# Mutating a minibinder against a Suppressor of fused domain protein

A phenylalanine on a target loop meets the binder's tryptophan, beside a patch of leucine and isoleucine flanked by acidic residues. The target is a Suppressor of fused domain protein from Hyphomicrobiales, and the binder is a 71-residue minibinder. Every structure and binding outcome here is computed, not measured.

Target sequence: MFSSIRRMISVGSRSEPGALERQRRATYAAFLGEPEYVFRGQDDQDVVIEAYGRDFSPTEAVNEGYVLLTNGMSDRKMRLANDAAQRDVEARAELMWYVREPTPEIVANLRWLAQFPFIDDTYVAFGHRIPMPGAPLSDCPFKTFLFLTPIIRTDQQLSDALRVEKDKVDILTVNLISDAEYAFIKRDGLDGFLDILDERDYPVIFDPARRSYL

Starting binder: MSEEEKEKELYRMELKLARRLAWKKPEKIKRKGITYDEIYKVLERIRKTSGLPPEEVVERVVEEIKRRLEE

In silico complex, binder last:
């Protein structure tokens, strides 16, 4: 949002990336190198999705994929809940998703998730769930998005380094979970589900064919 | 053990460590200002000096970080 003192009437047209977009891109590049793909929206205000090629070995034989990152979600502060616990939640965030391929469906869902807090006038944070009315991806039956935080060293370092102005920016990882897994979290709590993920060696790269653990 | 096998072992240890700290205590780690670089330095120290199996090294690191979080 522009300040209360506007410099000029802004006319929507295709333009150069803004300063914040370039600054975030430079931070991303310092840890991840150059993106292989940059998916721009139709509108200059749309969140940009950047795809960085990565070999996720060594836990698997060949495990190539992409780190997807949003660039632009942190332009605005989310509306945090009023209680004192929210003071540890950063008002600015960007989303990260480890995928085999940055398909059109994945890119569209990631962009929608980055806009969601501003559509609903709310926030997203570690552990939050967004149940969808139907499966967001045609090749995965799971209907609930779950936000976690990076567990790969490089991505944790990136998350620690990311700033907009003087504000820290949280990087949240995107996960899809089954209806049974969502029900378990509601009934028994997130900590128990995280134990299950650790016990089952939950894959780093999103696996649309993953069976529900519950 | 080859260098590639050692690298895979370390990567698996880092993932387990992160699941047990980053996912289990994210707000407390942030509040105390403990960085993941500091956590991984503790991992390397214990890994190199203890001679313990990987799972026991991870458990020791988790215990050490939990102790620092309670200070």
């Amino acid at each position: 949002m522009f300040s209360s003192i506007r410099r000029m009437i802004s006319v929507g047209s295709r333009s150069e990336p803004g300063a914040l977009e370039r600054q975030r891109r430079a931070t991303y590049a310092a840890f991840l190198g150059e993106p292989e793909y940059v998916f721009r929206g139709q509108d200059d205000q749309d969140v940009v999705i950047e795809a960085y090629g990565r070999d996720f070995s060594p836990t698997e034989a060949v495990n190539e994929g992409y780190v997807l990152l949003t660039n632009g979600m942190s332009d605005r502060k989310m509306r945090l809940a009023n209680d004192a616990a929210q003071r540890d939640v950063e008002a600015r965030a960007e989303l990260m998703w480890y995928v085999r391929e940055p398909t059109p469906e994945i890119v569209a869902n990631l962009r929608w998730l980055a806009q969601f807090p501003f559509i609903d006038d709310t926030y997203v944070a570690f552990g939050h769930r967004i149940p969808m009315p139907g499966a967001p991806l045609s090749d995965c039956p799971f209907k609930t998005f779950l936000f976690l935080t990076p567990i790969i060293r490089t991505d944790q370092q990136l998350s620690d380094a990311l700033r907009v102005e003087k504000d820290k920016v949280d990087i949240l990882t995107v996960n899809l979970i089954s209806d049974a897994e969502y029900a378990f979290i509601k009934r028994d709590g997130l900590d128990g589900f995280l134990d299950i993920l650790d016990e089952r060696d939950y894959p780093v790269i999103f696996d649309p064919a993953r069976r529900s653990y519950l | 053990m080859s260098e590639e096998e050692k690298e895979k072992e370390l990567y698996r240890m880092e993932l387990k460590l992160a699941r047990r700290l980053a996912w289990k205590k994210p707000e407390k780690i942030k509040r105390k200002g403990i960085t993941y670089d500091e956590i991984y330095k503790v991992l390397e120290r214990i890994r190199k000096t203890s001679g313990l199996p990987p799972e026991e090294v991870v458990e020791r690191v988790v215990e050490e970080i939990k102790r620092r979080l309670e200070e």

The binder's first helix sets W23 against target F126, L148, I151, L194 and L197, while its second helix lies along target R153, Q156 and Q157. Each mutant is compared with the parent, the best design so far. Mutations always refer to the binder.

## R19E and P26I

Q: In the first helix, R19 forms salt bridges with target D198 and D201 and hydrogen-bonds to the Y202 backbone, while P26 rests on target F126. How is the R19E/P26I mutant predicted to fare against the parent?

A: It fares far worse. No reliable binding mode emerges. Glutamate probably repels the aspartates that arginine attracts, though P26I may also contribute.

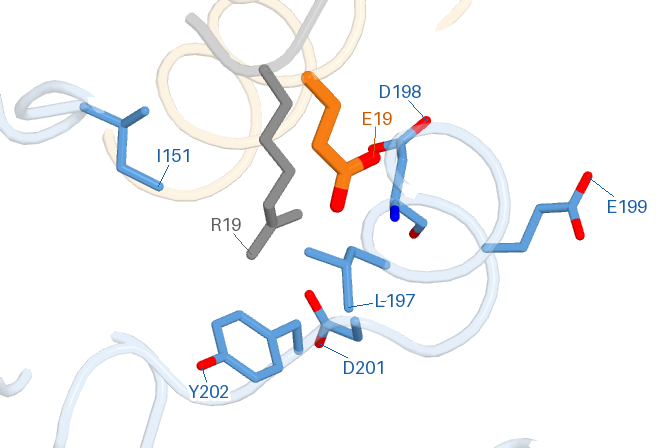
R19E overlaid on the parent's pose near target D198, D201 and Y202, with the old side chain gray, the new one orange and target residues blue. Here and below, any dashes link polar atoms that lie close in one sampled model; only those that persist from model to model count as bonds in the text.

## K16R and K24N

Q: On the first helix, K16 pairs with target D198. K24 pairs with target D195, leans on L194 and hydrogen-bonds to the D191 backbone. Can K16R/K24N out-bind the parent in the model?

A: No, it falls far short. R16 keeps the bridge to D198, but binder R20 loses its own, and N24 only grazes lysine's partners. Short, neutral asparagine is the likelier culprit, although neither mutation is tested alone.

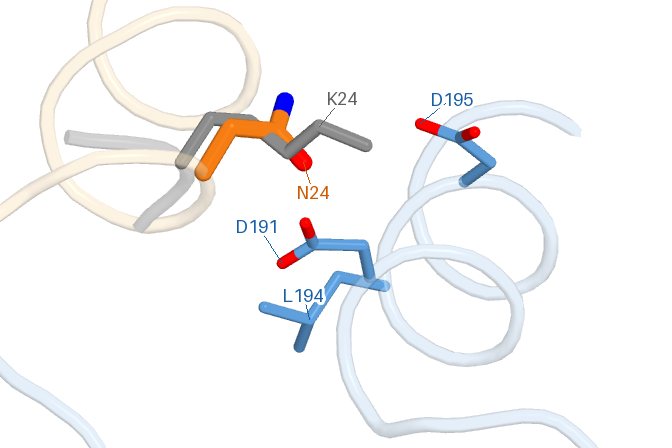
K24N beside target D191, L194 and D195.

## R19V and K30E

Q: R19 pairs with target D198 and D201. K30, late in the first helix, pairs with target E90 and D170 and hydrogen-bonds to the D88 backbone. Tell me if R19V/K30E compromises predicted binding.

A: Yes, severely. The model finds no convincing placement. Valine cannot form salt bridges, and glutamate brings negative charge to an acidic patch, so either could be responsible.

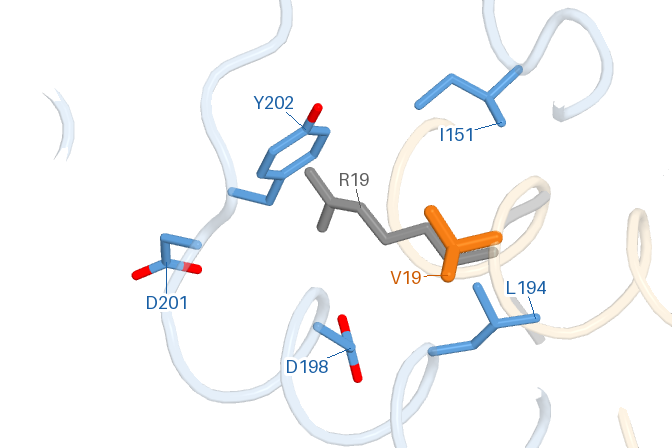
R19V near target I151, D198 and D201.

## R19P

Q: R19 reaches from mid-helix to target D198, D201 and Y202. Will R19P let the binder engage the modelled target more strongly?

A: No, far less strongly. P19 touches only target I151, while binder L15 comes away from I151 and V204, and K24 from target L194. Proline removes the charge and lacks the backbone NH a helix needs, so it probably disturbs its neighbours too.

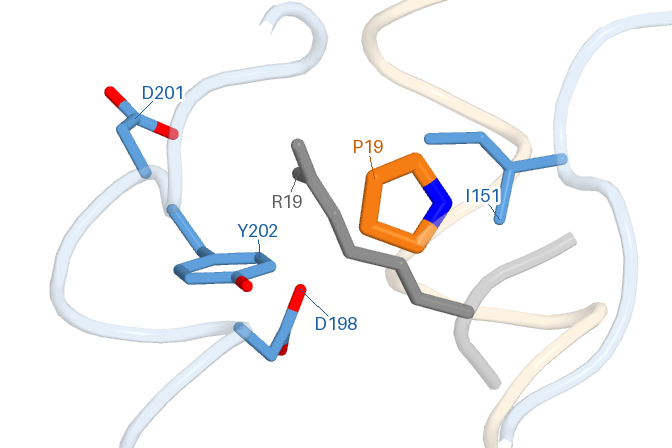
R19P among target I151, D198, D201 and Y202.

## E14I and R19Q

Q: E14, on the first helix, pairs with target R153, and R19 with target D198 and D201. Would E14I/R19Q be predicted to mature affinity?

A: No, it erodes affinity. I14 has no lasting contact, and Q19 rests on target I151. Binder K16 picks up target D201, which may help explain why this loss is milder than with the other R19 replacements.

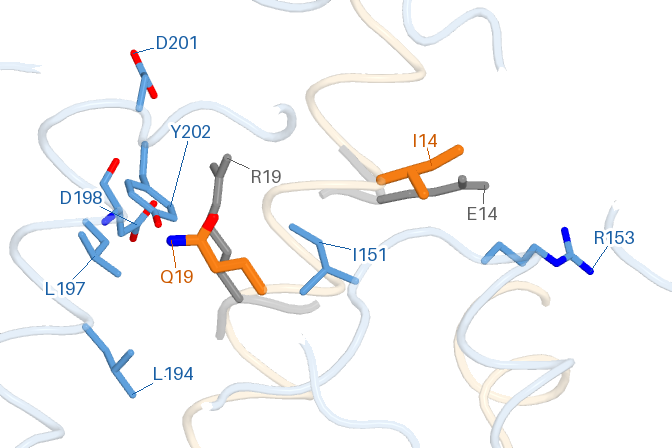
R19Q and E14I with target I151, R153, D198 and D201.

## K24L and K30M

Q: K24 pairs with target D195 and lies against L194, while K30 pairs with target E90 and D170. How does K24L/K30M fare in the prediction?

A: It fares far worse, with no dependable docked arrangement. Leucine and methionine can mimic lysine's hydrocarbon stem but not its charged tip, which suggests that charge matters at one or both sites.

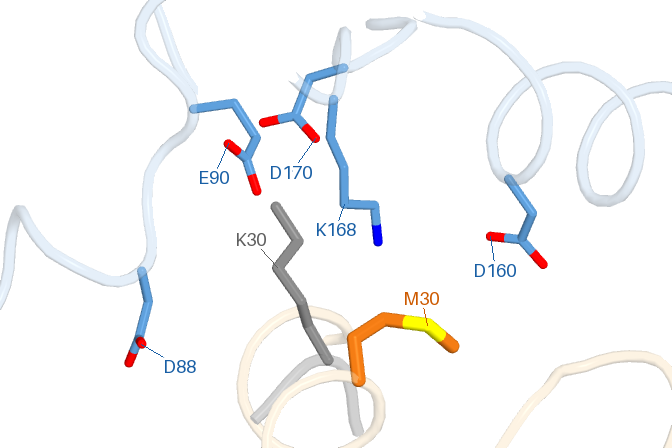
K30M overlaid on the parent's pose near target D88, E90 and D170.

## A22G and E44D

Q: A22, in the first helix, brushes target T149, P150 and Q156. E44, in the second, has no lasting target contact. Can A22G/E44D out-bind the parent in the model?

A: Yes, it can, and it becomes the parent. Neither new residue touches the target steadily. Binder K30 settles against target D88, but R31 loses its bridge there, and L15 and W23 each give up some packing. These contacts do not explain the gain.

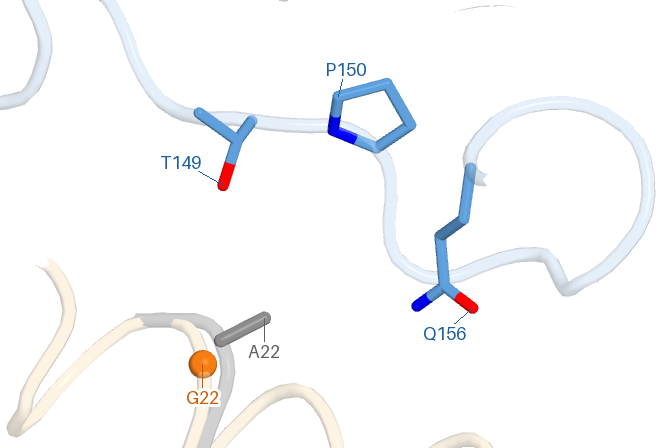
A22G beside target T149, P150 and Q156.

## K30R

Q: K30 now lies against target D88, hydrogen-bonds to its backbone and pairs with E90. Tell me if K30R compromises predicted binding.

A: Yes, badly. R30 pairs with target D170 instead, and binder R31 regains D88, while binder K24 slips off target D191 and L194. The charge is unchanged, so arginine's broader tip may fit this parent poorly.

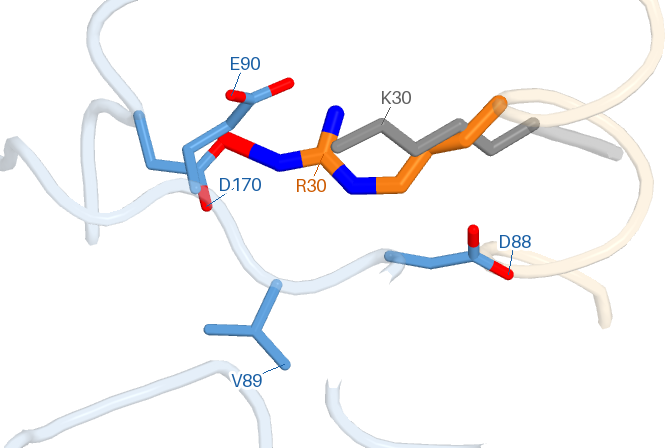
K30R among target D88, E90 and D170.

## K30R and Y40H

Q: K30 contacts target D88 and E90. On the second helix, Y40 lies against target R153 and Q156 and hydrogen-bonds to Q156. Will K30R/Y40H give stronger predicted engagement?

A: No, much weaker. R30 pairs with target D170 but approaches the positive K168, and binder R19 loses target D201. H40 keeps the R153 contact and the hydrogen bond. Since K30R alone also does badly, histidine need not be at fault.

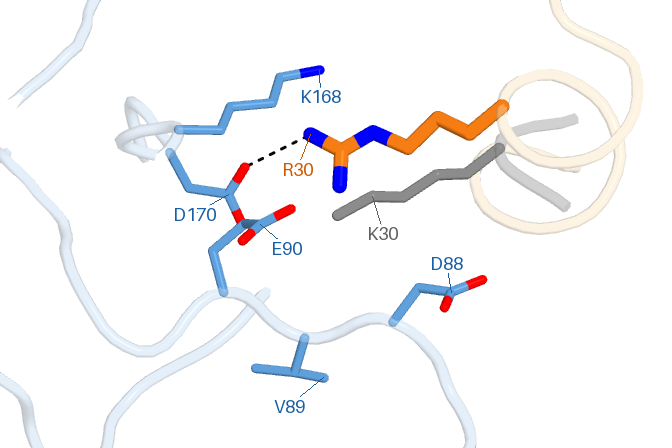
K30R near target D88, E90, K168 and D170.

## P26Y

Q: P26, one helical turn beyond W23, rests on target F126. Would P26Y count as affinity-maturing in the model?

A: Yes, it matures affinity and is carried forward. Y26 contacts both F126 and target T149, while binder L15 regains target V204 and W23 regains target L197. The aromatic ring probably covers more of this surface, and removing proline may also ease the helix.

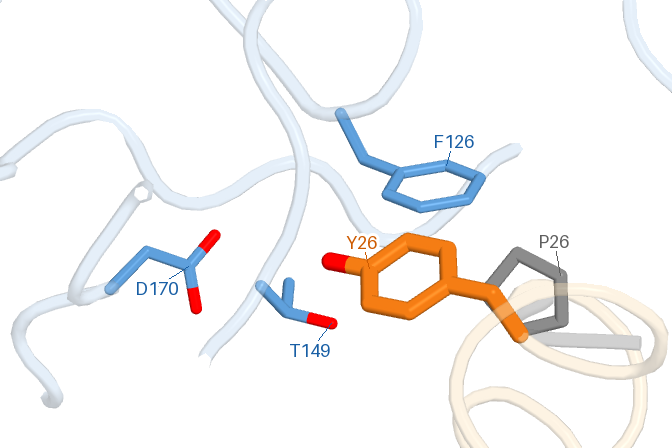
P26Y against target F126 and T149.

## K30I

Q: In this parent, K30 touches target D88 and pairs with E90 and D170, close to the like-charged K168. How is K30I predicted to fare?

A: It fares far worse. I30 merely skims K168, binder Y26 leaves target F126, and K24 leaves target L194. Attraction to the acidic residues apparently outweighs any repulsion from K168.

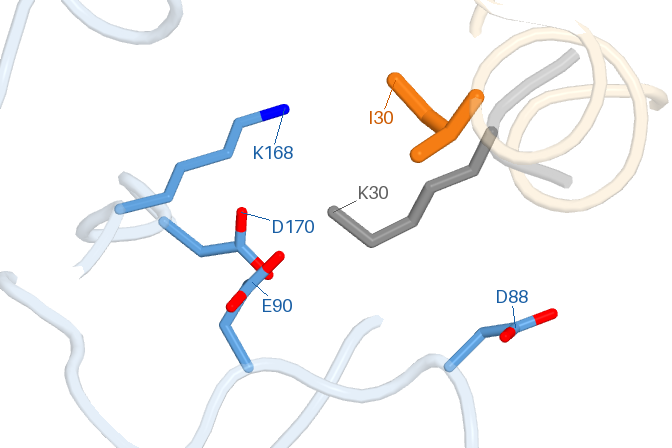
K30I among target D88, E90, K168 and D170.

## G22A and K30R

Q: G22 just grazes target T149, and K30 pairs with target E90 and D170. Can G22A/K30R out-bind the parent in the model?

A: No, it roughly ties, so the parent stays. R30 keeps lysine's salt bridges and hydrogen-bonds to the target's D88 backbone. A22 makes only light contacts, and binder Y36 gains target D160. Arginine's cost seems to depend on its surroundings, which now include Y26 and A22.

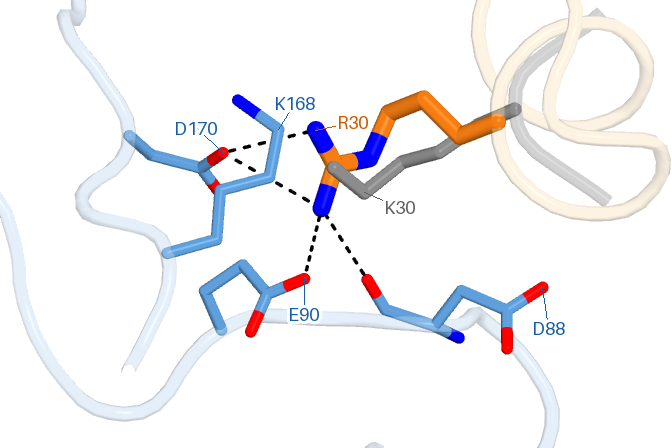
K30R with target D88, E90, K168 and D170.

## K8W and Y36L

Q: K8, early in the first helix, touches target T59. Y36, in the second, lies against target Q156. Tell me if K8W/Y36L compromises predicted binding.

A: Yes, heavily. W8 only brushes target D55, L36 still meets Q156, and binder K30 loses target E90. Tryptophan seems to find no pocket, and leucine offers less surface than tyrosine, but their effects cannot be separated.

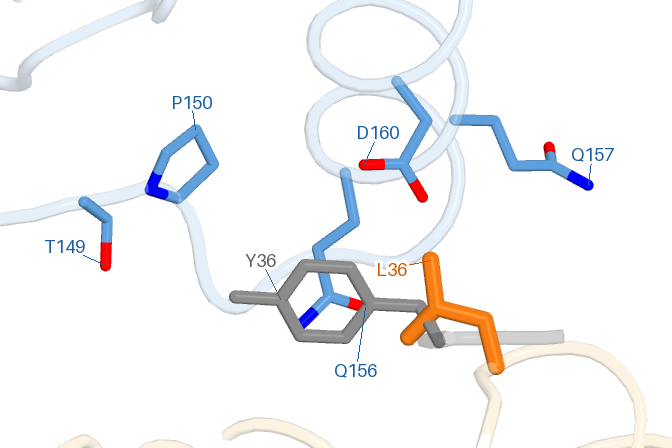
Y36L near target Q156, Q157 and D160.

## G22A and Y40H

Q: G22 sits lightly by target T149, while Y40 contacts target R153 and Q156. Will G22A/Y40H let the binder engage the modelled target more strongly?

A: Yes, more strongly, and this mutant becomes the parent. A22 grazes T149 and Q156, and H40 keeps the R153 contact and the hydrogen bond to Q156. Binder Y36 gains packing on target S159 and a backbone hydrogen bond to D160. Smaller histidine may let the second helix settle, or alanine may steady the first; neither is isolated.

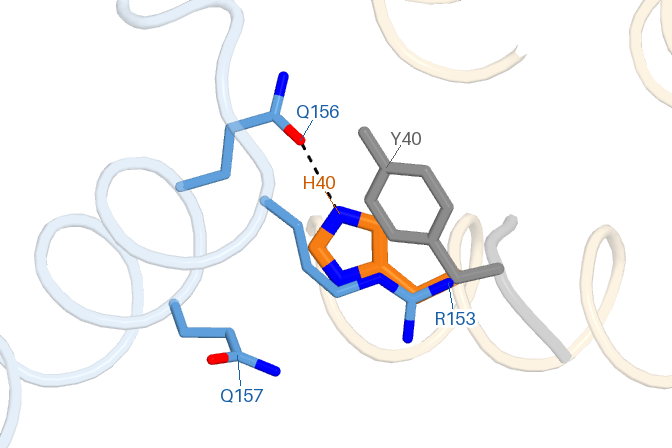
Y40H beside target R153, Q156 and Q157.

## Y11F and E14D

Q: On the first helix, Y11 rests on target P58, and E14 lies along target R153 in a salt bridge. Would Y11F/E14D be predicted to mature affinity?

A: No, it erodes affinity sharply. F11 still meets P58 and D14 still pairs with R153, but the binder shifts, breaking R19's bridge to target D201 and K24's to target D191. The shorter acid may pull the helix out of place, though the missing tyrosine hydroxyl could also matter.

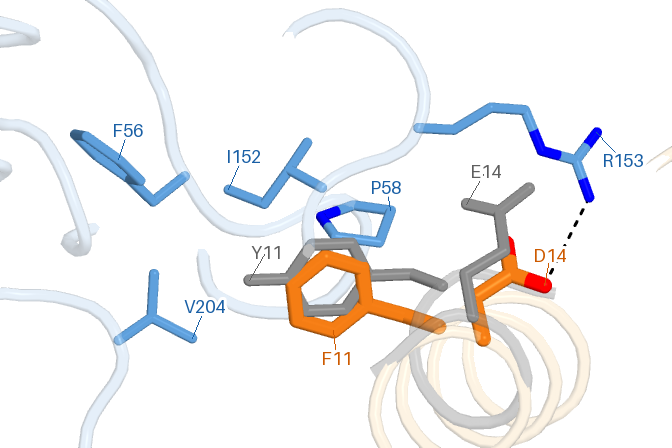
Y11F and E14D near target P58 and R153.

## T35E and H40S

Q: T35, in the loop before the second helix, lightly touches target D160. H40 contacts target R153 and Q156. How does T35E/H40S fare in the prediction?

A: It fares far worse, and no trustworthy complex forms. Glutamate may repel D160, while serine is probably too small to replace the ring that tyrosine and histidine both supply.

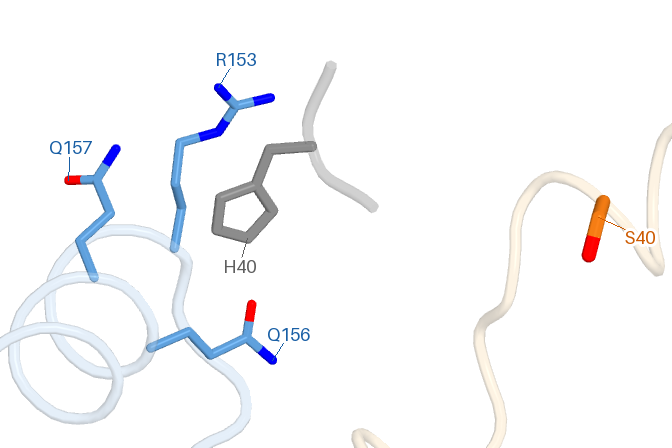
H40S overlaid on the parent's pose near target R153, Q156 and Q157.

## K8R and E14A

Q: K8 touches target P58, and E14 pairs with target R153. Can K8R/E14A out-bind the parent in the model?

A: No, it falls far short. R8 keeps P58 and adds target E60, but A14 makes no lasting contact. Losing glutamate is the likelier cause, since every mutant that replaces E14 does worse, although each also carries another mutation.

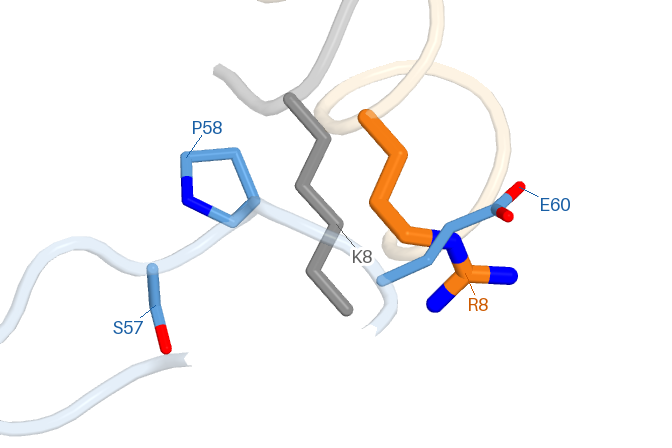
K8R beside target S57, P58 and E60.

## What this target wants

The best design is the G22A/Y40H mutant, predicted to bind far better than the starting binder and with a confidently modelled interface. Because position 22 returns to alanine, its net mutations are P26Y, Y40H and E44D.

Final binder: MSEEEKEKELYRMELKLARRLAWKKYEKIKRKGITYDEIHKVLDRIRKTSGLPPEEVVERVVEEIKRRLEE

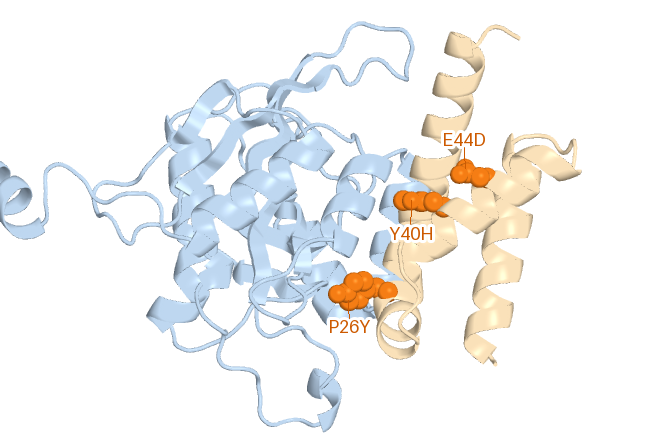
The final complex, with the target pale blue, the binder pale orange and side chains that differ from the start as orange spheres.

The predictions favor a hydrophobic centre surrounded by complementary charges. Binder W23 contacts target F126, L148, I151, L194 and L197, with L15 and A18 on I151, although none of these binder positions is mutated here. Tyrosine at binder position 26, against target F126 and T149, is the only gain traced to a single mutation.

Around that centre, the model favors long, positive binder side chains: R19 for target D198 and D201, K24 for D191 and D195, and K30 for E90 and D170. Arginine at position 30 ties at best. Target R153 pairs with binder E14 and, in the final complex, D44. On the second helix, the predictions favor keeping Y36 along target Q156, S159 and D160, and a hydrogen-bonding ring at position 40.

They argue against removing or reversing charge at binder positions 19, 24 and 30, putting proline at 19, shortening or neutralizing E14, and shrinking position 40 to serine, though much of that evidence comes from paired mutations.